Reading an antibody interface one variant at a time

The target is a universal stress protein from Candidatus Methanomethylicaceae: MKLDKENRIVVAVDLSPISELVMEEASMIAKSLNSDVQIISVISVPGLVVTESDVDRNESRGQEESYVALHKKLVDKYFSDSKLLVETKILYGDPVRKIAEYAEKTNSRMIVLGNRGMGRIQSFLLGSTSEGVIRNSKVSVLVVKK

The starting antibody Fv, with heavy (H:) and light (L:) chains each numbered sequentially and target residues left unprefixed: VH: QVQLVQSGAEVKKPGESVKVSCKASGYTSDDDEIHWVRQAPGQGLEWMGWINLEVGFTQYNEKFKGRVTITADKSTSTAYMELSSLRSEDTAVYYCARDDYFEYYWGQGTTVTVSS VL: DIQMTQSPSSLSASVGDRVTITCKASQNIYYSLAWYQQKPGKAPKLLISSARRLQSGVPSRFSGSGSGTDFTLTISSLQPEDFATYFCQQTLTHPYTFGQGTKVEIK

The two are predicted to dock like this:
Amino acid sequence: MKLDKENRIVVAVDLSPISELVMEEASMIAKSLNSDVQIISVISVPGLVVTESDVDRNESRGQEESYVALHKKLVDKYFSDSKLLVETKILYGDPVRKIAEYAEKTNSRMIVLGNRGMGRIQSFLLGSTSEGVIRNSKVSVLVVKK
Amino acid sequence: QVQLVQSGAEVKKPGESVKVSCKASGYTSDDDEIHWVRQAPGQGLEWMGWINLEVGFTQYNEKFKGRVTITADKSTSTAYMELSSLRSEDTAVYYCARDDYFEYYWGQGTTVTVSS
Amino acid sequence: DIQMTQSPSSLSASVGDRVTITCKASQNIYYSLAWYQQKPGKAPKLLISSARRLQSGVPSRFSGSGSGTDFTLTISSLQPEDFATYFCQQTLTHPYTFGQGTKVEIK
């Protein structure tokens, strides 16, 4: 039985160049569906993070600030003239798990992400994040290719 | 279904430290954010910092630089906030709040009184 | 840090009145704004997230509007249980700062 999904799409972006293509496709789809948009990024944080030093706190804040700046740029570029509800969120942890769980917990109708991320893989291969999200998500996934 | 239960009221002297606990019941997910917010008597709300339970990642309001430490014990579903070098202006009710991206829950608050 | 400024700091109203509270952010926060209700001696209660998303169990007389830097909480017909202090909070970036609060009192 299909439960009523929120009219919301989750758009997963990172600091790589493909994020512009991801957002271009996501904005067209969201405007066509008149859907809410949640732009998310995942900061991968290995193991236990010690947060007692000013250096660790500054590095974490610097990474967050970079993603905040990216999200602001993307919203301004693709949704500035839109009445759609556009939110941004920065998550911490494993990208595959966080993207899939965020979309499911928010009852979103689909995930939009790129076929590659911050990796150096070329050609038609899927990056580890996009492949993992496809395998593990119960939410429909749209993969944007370069 | 999530209830957050905080430790009891504390009375402290300037220069001491306080550690407030926040225990979640009826919930076990690793992807929650635990936020700490305080409210001085008759004043507004002030965000102090947060912890990501999955990896133990924390961030703090710079106002509290070096005085606040937030930790968690996933095995007991308990988060802790420790505030050191207490001053009289740290007298407040301290709240924990849990954000699981779907629902948002507040603890009942813990009154900390700092007096000489 | 993003400063949040609420207006007015207090107001007096009668049951049935339409009440409007405003919140201004020091920079563009898009839709990343929450509204809370707090009664004396109690924890805050989330009413609205994402500027206009009404939380489950919150009466429909509450509504939120605005984006960018200017936001409004409206209570269309004030009820006796609505006399409380209301706070806005920006949720775009840390620290997640709050407005100073608006106390709604019975006339």

All structures and binding effects here come from computer prediction, not laboratory measurement.

What is your verdict on L:tyrosine 31 to asparagine, in CDR-L1: a help, a hindrance, or neither?

Result: Neither, by prediction. The tyrosine rests against Leu85. Asparagine keeps that contact and adds a hydrogen bond to the Val86 backbone, so the ring seems dispensable. The starting design remains the parent sequence.

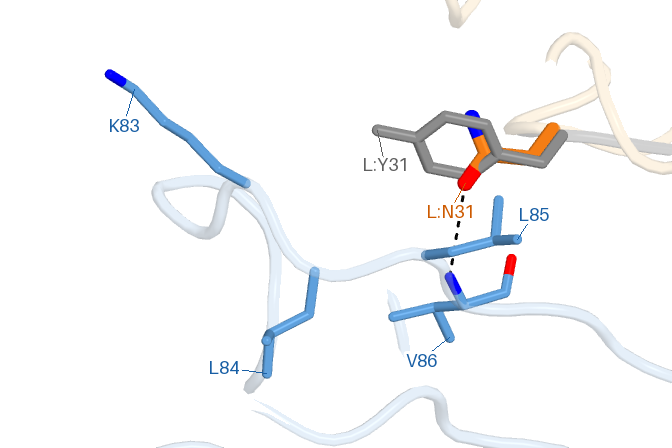
L:Tyr31 to asparagine near Leu85 and Val86, with the old side chain gray, the new one orange and target residues blue. Here and below, any dashes link polar atoms that lie close in one sampled model; the text goes by what most predictions agree on, which may be fewer bonds.

Does H:glutamine 59 to glutamate, in CDR-H2, strengthen binding?

Result: No, predicted binding stays about the same. Glutamine hydrogen-bonds to Glu64. Glutamate forms a salt bridge with Arg61 but also brings its negative charge close to Glu64, and the effects may cancel. Glutamine stays.

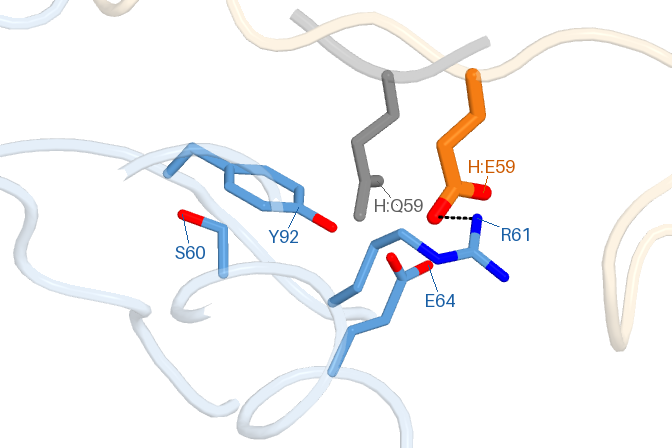
H:Gln59 to glutamate near Arg61 and Glu64.

Is H:tyrosine 101 to aspartate, in CDR-H3, a gain or a loss?

Result: A large predicted loss. The tyrosine lies against the target's Leu91 and Tyr102, and with aspartate the complex can no longer be placed reliably. A short, charged side chain is probably a poor substitute for a ring on this hydrophobic patch. Tyrosine stays.

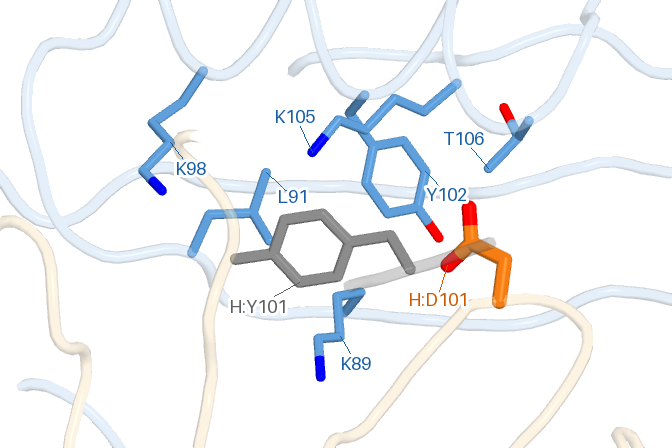
H:Tyr101 to aspartate, overlaid on the parent's pose near the target's Leu91 and Tyr102.

Would L:serine 50 to leucine, in CDR-L2, help, hinder, or do neither?

Result: It is predicted to hinder severely. Serine fits against Leu85 and Glu87 and hydrogen-bonds to the latter, whereas the leucine variant yields no dependable arrangement. Leucine is bulkier and has no hydroxyl for the carboxylate, and either difference could matter. Serine stays.

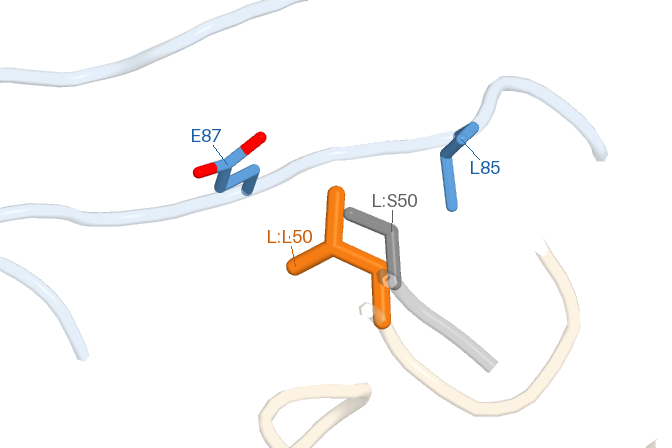
L:Ser50 to leucine near Leu85 and Glu87.

Does H:serine 29 to glycine, in CDR-H1, tighten binding?

Result: No, computed binding hardly moves. Serine's hydrogen bond to Lys105 disappears, and glycine makes no lasting contact. H:Tyr101 also leaves Leu91, but H:Asp100 pairs with Lys105 and H:Phe102 meets Arg8 and Thr106, perhaps compensating. The parent sequence is unchanged.

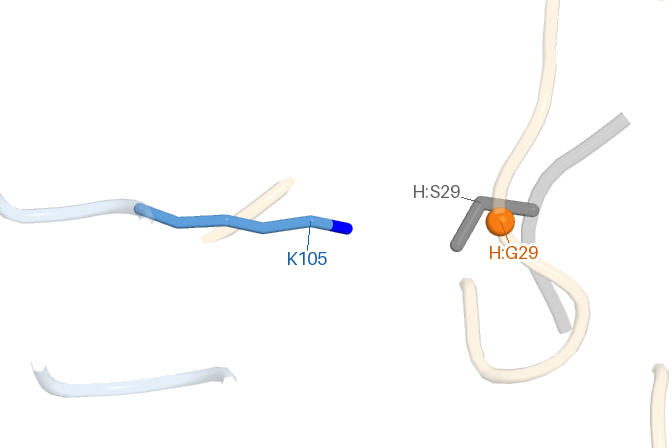
H:Ser29 to glycine near Lys105.

Is it a gain or a loss to combine H:glutamate 54 to aspartate, in CDR-H2, with L:serine 50 to tyrosine?

Result: A predicted loss. Glutamate forms salt bridges with Arg97 and Lys98, while the shorter aspartate holds only Arg97. The tyrosine touches Glu87 but lacks serine's hydrogen bond and its contact with Leu85. Hydrogen bonds from H:Gln59 to Glu64 and from L:Arg52 to the Lys83 backbone also go. This variant alone cannot assign the blame, and both mutations are dropped.

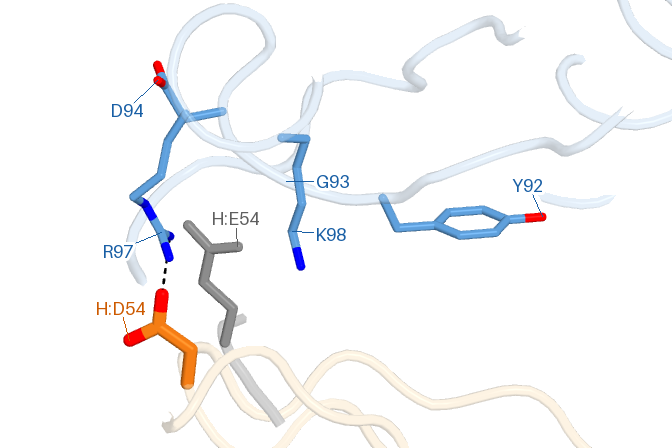
H:Glu54 to aspartate near Arg97 and Lys98.

What do you make of H:phenylalanine 57 to alanine, in CDR-H2: help, hindrance, or neither?

Result: A predicted help. Phenylalanine touches Val45, Ser60 and Tyr92, and alanine keeps only Tyr92. Elsewhere, H:Asp31 gains a salt bridge with Arg97 and H:Phe102 reaches Thr106. The lost contacts do not explain the improvement, though removing the ring may let the heavy chain settle more comfortably. This variant becomes the parent sequence.

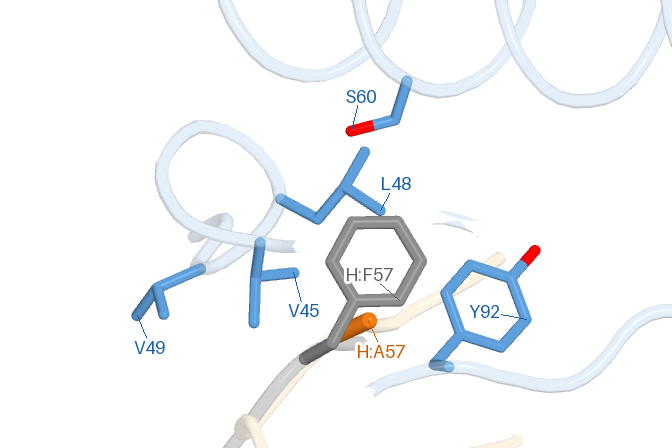
H:Phe57 to alanine near Val45, Ser60 and Tyr92.

Does H:aspartate 100 to tyrosine, in CDR-H3, strengthen binding?

Result: Yes, modelled binding strengthens. The aspartate has no consistent partner on the target, while the longer tyrosine hydrogen-bonds to Lys105. Next door, H:Tyr101 gains a hydrogen bond to the target's Glu101 and H:Phe102 meets Arg8, although L:His94 loses its bond to Glu64. Closer engagement of the whole loop may be the benefit. The mutation joins the parent sequence.

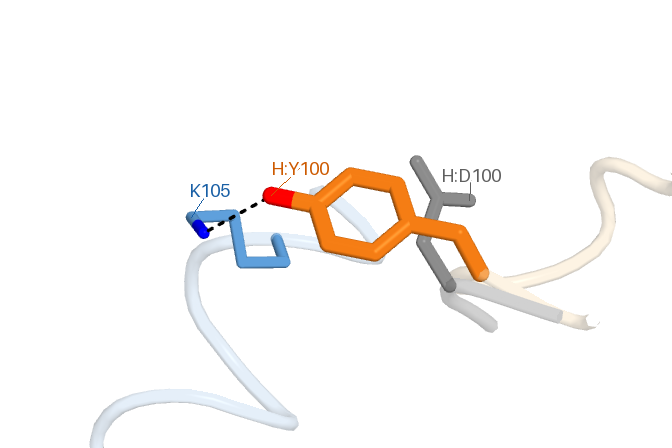
H:Asp100 to tyrosine near Lys105.

Would you call H:phenylalanine 102 to asparagine, in CDR-H3, together with L:tyrosine 31 to asparagine a gain or a loss?

Result: A wash, as predicted. H:Asn102 trades the ring's contacts with Arg8 and Thr106 for a hydrogen bond to the target's Tyr102, and H:Tyr100 lets go of Lys105. L:Asn31 gives up Leu84, keeps Leu85 and bonds to the Val86 backbone. The new polar contacts may just offset what is lost. Neither mutation is kept.

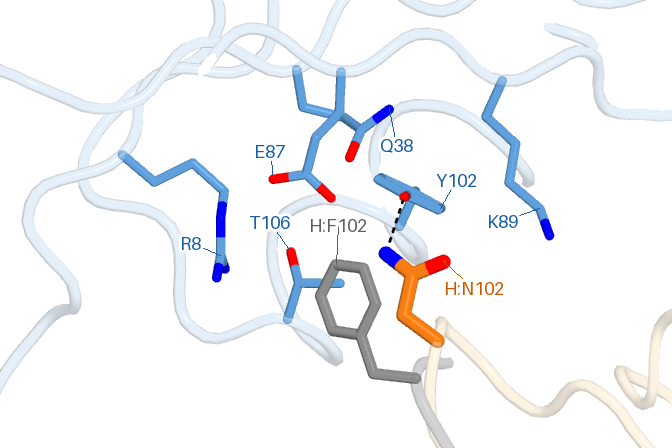
H:Phe102 to asparagine near the target's Arg8, Tyr102 and Thr106.

Is L:tyrosine 31 to glycine a help, a hindrance, or neither?

Result: Neither, in the prediction. Contact with Leu84 and Leu85 gives way to a hydrogen bond between the glycine and Val86 backbones. L:Arg52 gains a salt bridge with Asp36, while L:Tyr30 and H:Phe102 lose some packing. Even with no side chain, this position can apparently engage the target's strand. The parent sequence stands.

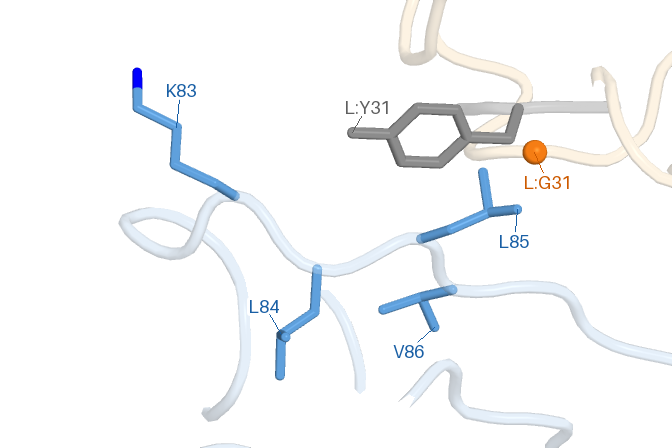
L:Tyr31 to glycine near Leu84, Leu85 and Val86.

Does L:tyrosine 30 to leucine, in CDR-L1, improve binding?

Result: Yes, predicted binding improves. Tyrosine lies along a helix at Lys72, Val75 and Asp76, hydrogen-bonding to Asp76. Leucine keeps only Lys72 and Val75, where its compact hydrocarbon may better suit the valine and the lysine's nonpolar stem. The backbone of L:Asn28 now bonds to Lys72 and L:Leu92 reaches Val68, though H:Gln59 and H:Tyr101 lose their hydrogen bonds. Leucine enters the parent sequence.

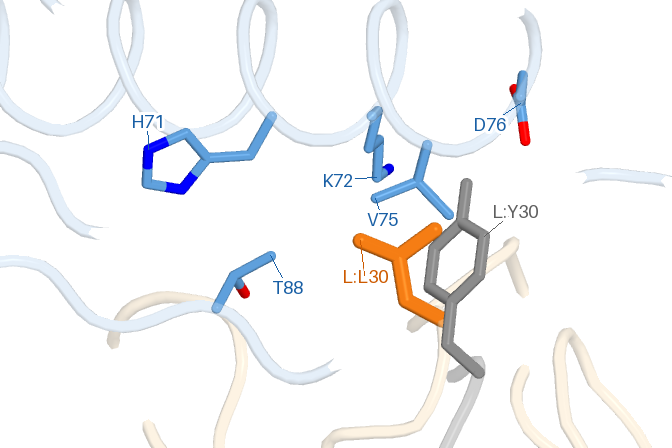
L:Tyr30 to leucine near Lys72, Val75 and Asp76.

Is L:tyrosine 31 to asparagine, paired with L:histidine 94 to lysine in CDR-L3, a gain or a loss?

Result: A computed gain. In this parent the tyrosine leans on Val86, and asparagine hydrogen-bonds to that residue's backbone instead. Histidine touches and hydrogen-bonds to Glu64, whereas lysine, more reliably positive, forms a salt bridge with it. H:Gln59 also bonds to Glu64 and Tyr92, while H:Val55 leaves Val45. The asparagine made little difference earlier, which hints at the lysine, but no variant tests lysine alone. Both are carried forward.

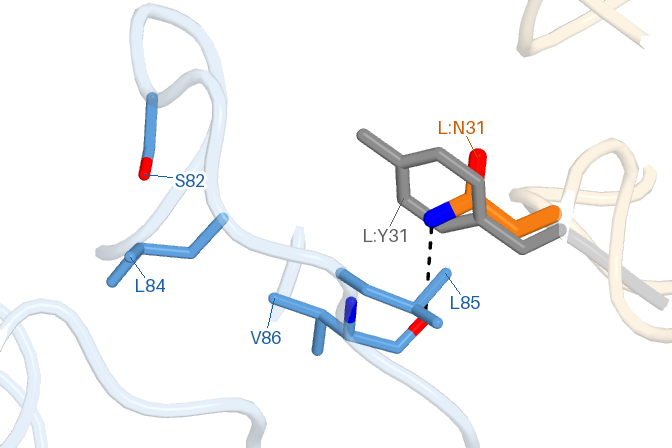
L:Tyr31 to asparagine near Leu85 and Val86.

How would you judge L:asparagine 28 to tyrosine, in CDR-L1, with L:arginine 52 to isoleucine, in CDR-L2: help, hindrance, or neither?

Result: Neither, as modelled. The tyrosine preserves the backbone bond to Lys72 and adds packing and a hydrogen bond at Asp76. Isoleucine still touches Leu85 but cannot reproduce arginine's bonds to the Lys83 and Leu84 backbones. The changes may balance, or both may matter little. Neither is adopted.

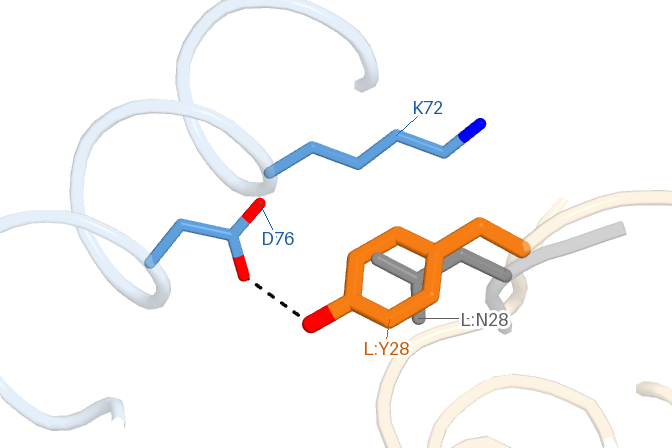
L:Asn28 to tyrosine near Lys72 and Asp76.

Does H:alanine 57 to valine strengthen binding?

Result: No, expected binding is about the same. Both side chains touch Tyr92. H:Val55 regains Val45, while H:Gln59 loses its bond to Tyr92. The site seems to accept a little more bulk without rewarding it, so alanine stays.

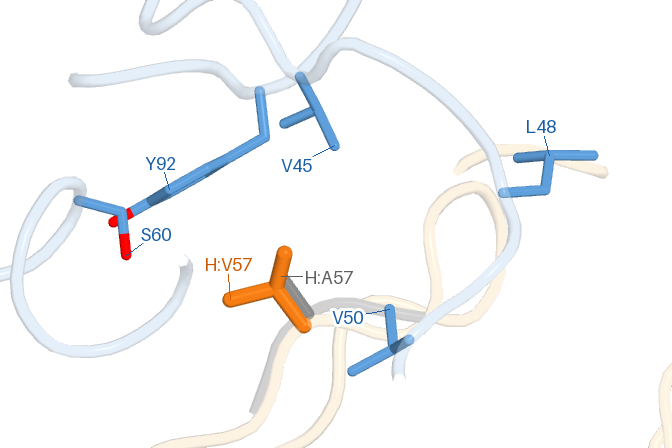
H:Ala57 to valine near Val45 and Tyr92.

Is H:glutamate 54 to aspartate, on its own, a gain or a loss?

Result: A predicted wash. This time aspartate keeps the salt bridges to both Arg97 and Lys98, suggesting that charge matters more than length. That casts suspicion on L:Tyr50 for the earlier pair's loss, although the parent has since changed. Glutamate stays.

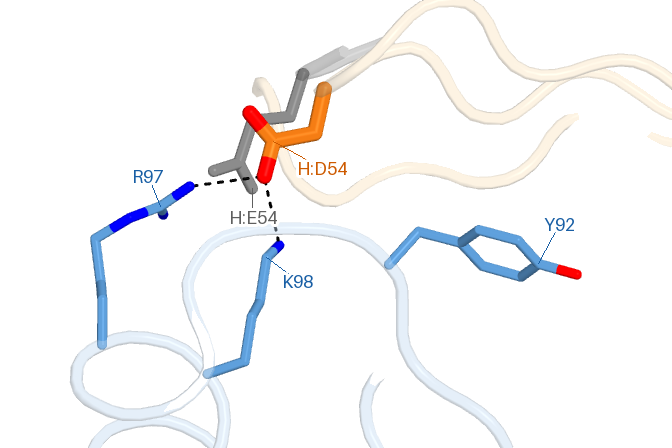
H:Glu54 to aspartate near Tyr92, Arg97 and Lys98.

Would L:arginine 52 to lysine help, hinder, or do neither?

Result: Neither, by prediction. Lysine retains the contact with Leu85 and the hydrogen bond to the Lys83 backbone, dropping only the bond to Leu84, which appears to count for little. Arginine stays.

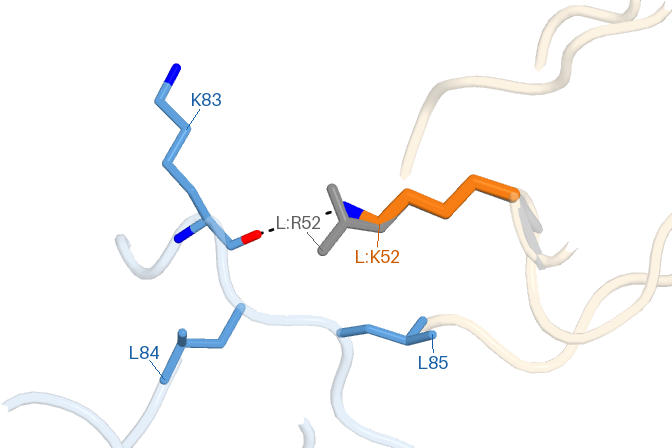
L:Arg52 to lysine near Lys83, Leu84 and Leu85.

The best design carries H:Ala57, H:Tyr100, L:Leu30, L:Asn31 and L:Lys94. It has a confidently modelled interface and is predicted to bind far better than the start: VH: QVQLVQSGAEVKKPGESVKVSCKASGYTSDDDEIHWVRQAPGQGLEWMGWINLEVGATQYNEKFKGRVTITADKSTSTAYMELSSLRSEDTAVYYCARDYYFEYYWGQGTTVTVSS VL: DIQMTQSPSSLSASVGDRVTITCKASQNILNSLAWYQQKPGKAPKLLISSARRLQSGVPSRFSGSGSGTDFTLTISSLQPEDFATYFCQQTLTKPYTFGQGTKVEIK

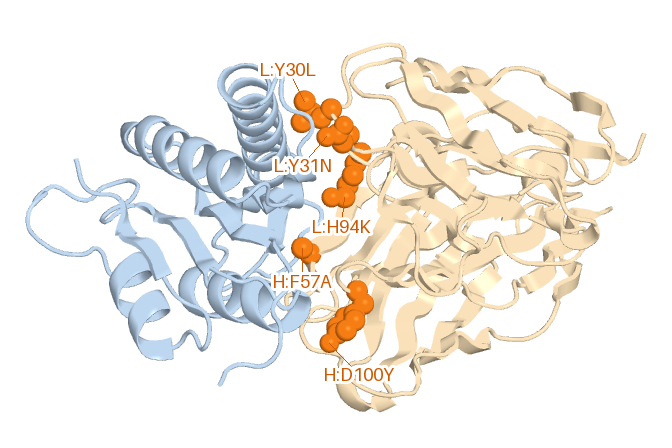
The final complex, with the target pale blue, the binder pale orange and side chains that differ from the start as orange spheres.

For this target, the predictions favor keeping an aromatic ring at H:101 against the target's Tyr102, with tyrosine at H:100 reaching Lys105 and a small serine at L:50 bonding to Glu87. They prefer alanine or valine to phenylalanine at H:57 beside Tyr92, and leucine to tyrosine at L:30 against Lys72 and Val75. Lysine at L:94 facing Glu64 is favored in combination with asparagine at L:31 on the Val86 backbone.

Complementary charges surround these contacts. Either acid serves at H:54 opposite Arg97 and Lys98. H:Glu33 and H:Asp99 pair with Lys89, and L:Arg53 with Asp36 and Glu87, though none of those binder positions is varied here. H:29, L:31 and L:52 appear tolerant. The changes to avoid are aspartate at H:101, leucine and probably other bulky side chains at L:50, and a return to the large ring at H:57.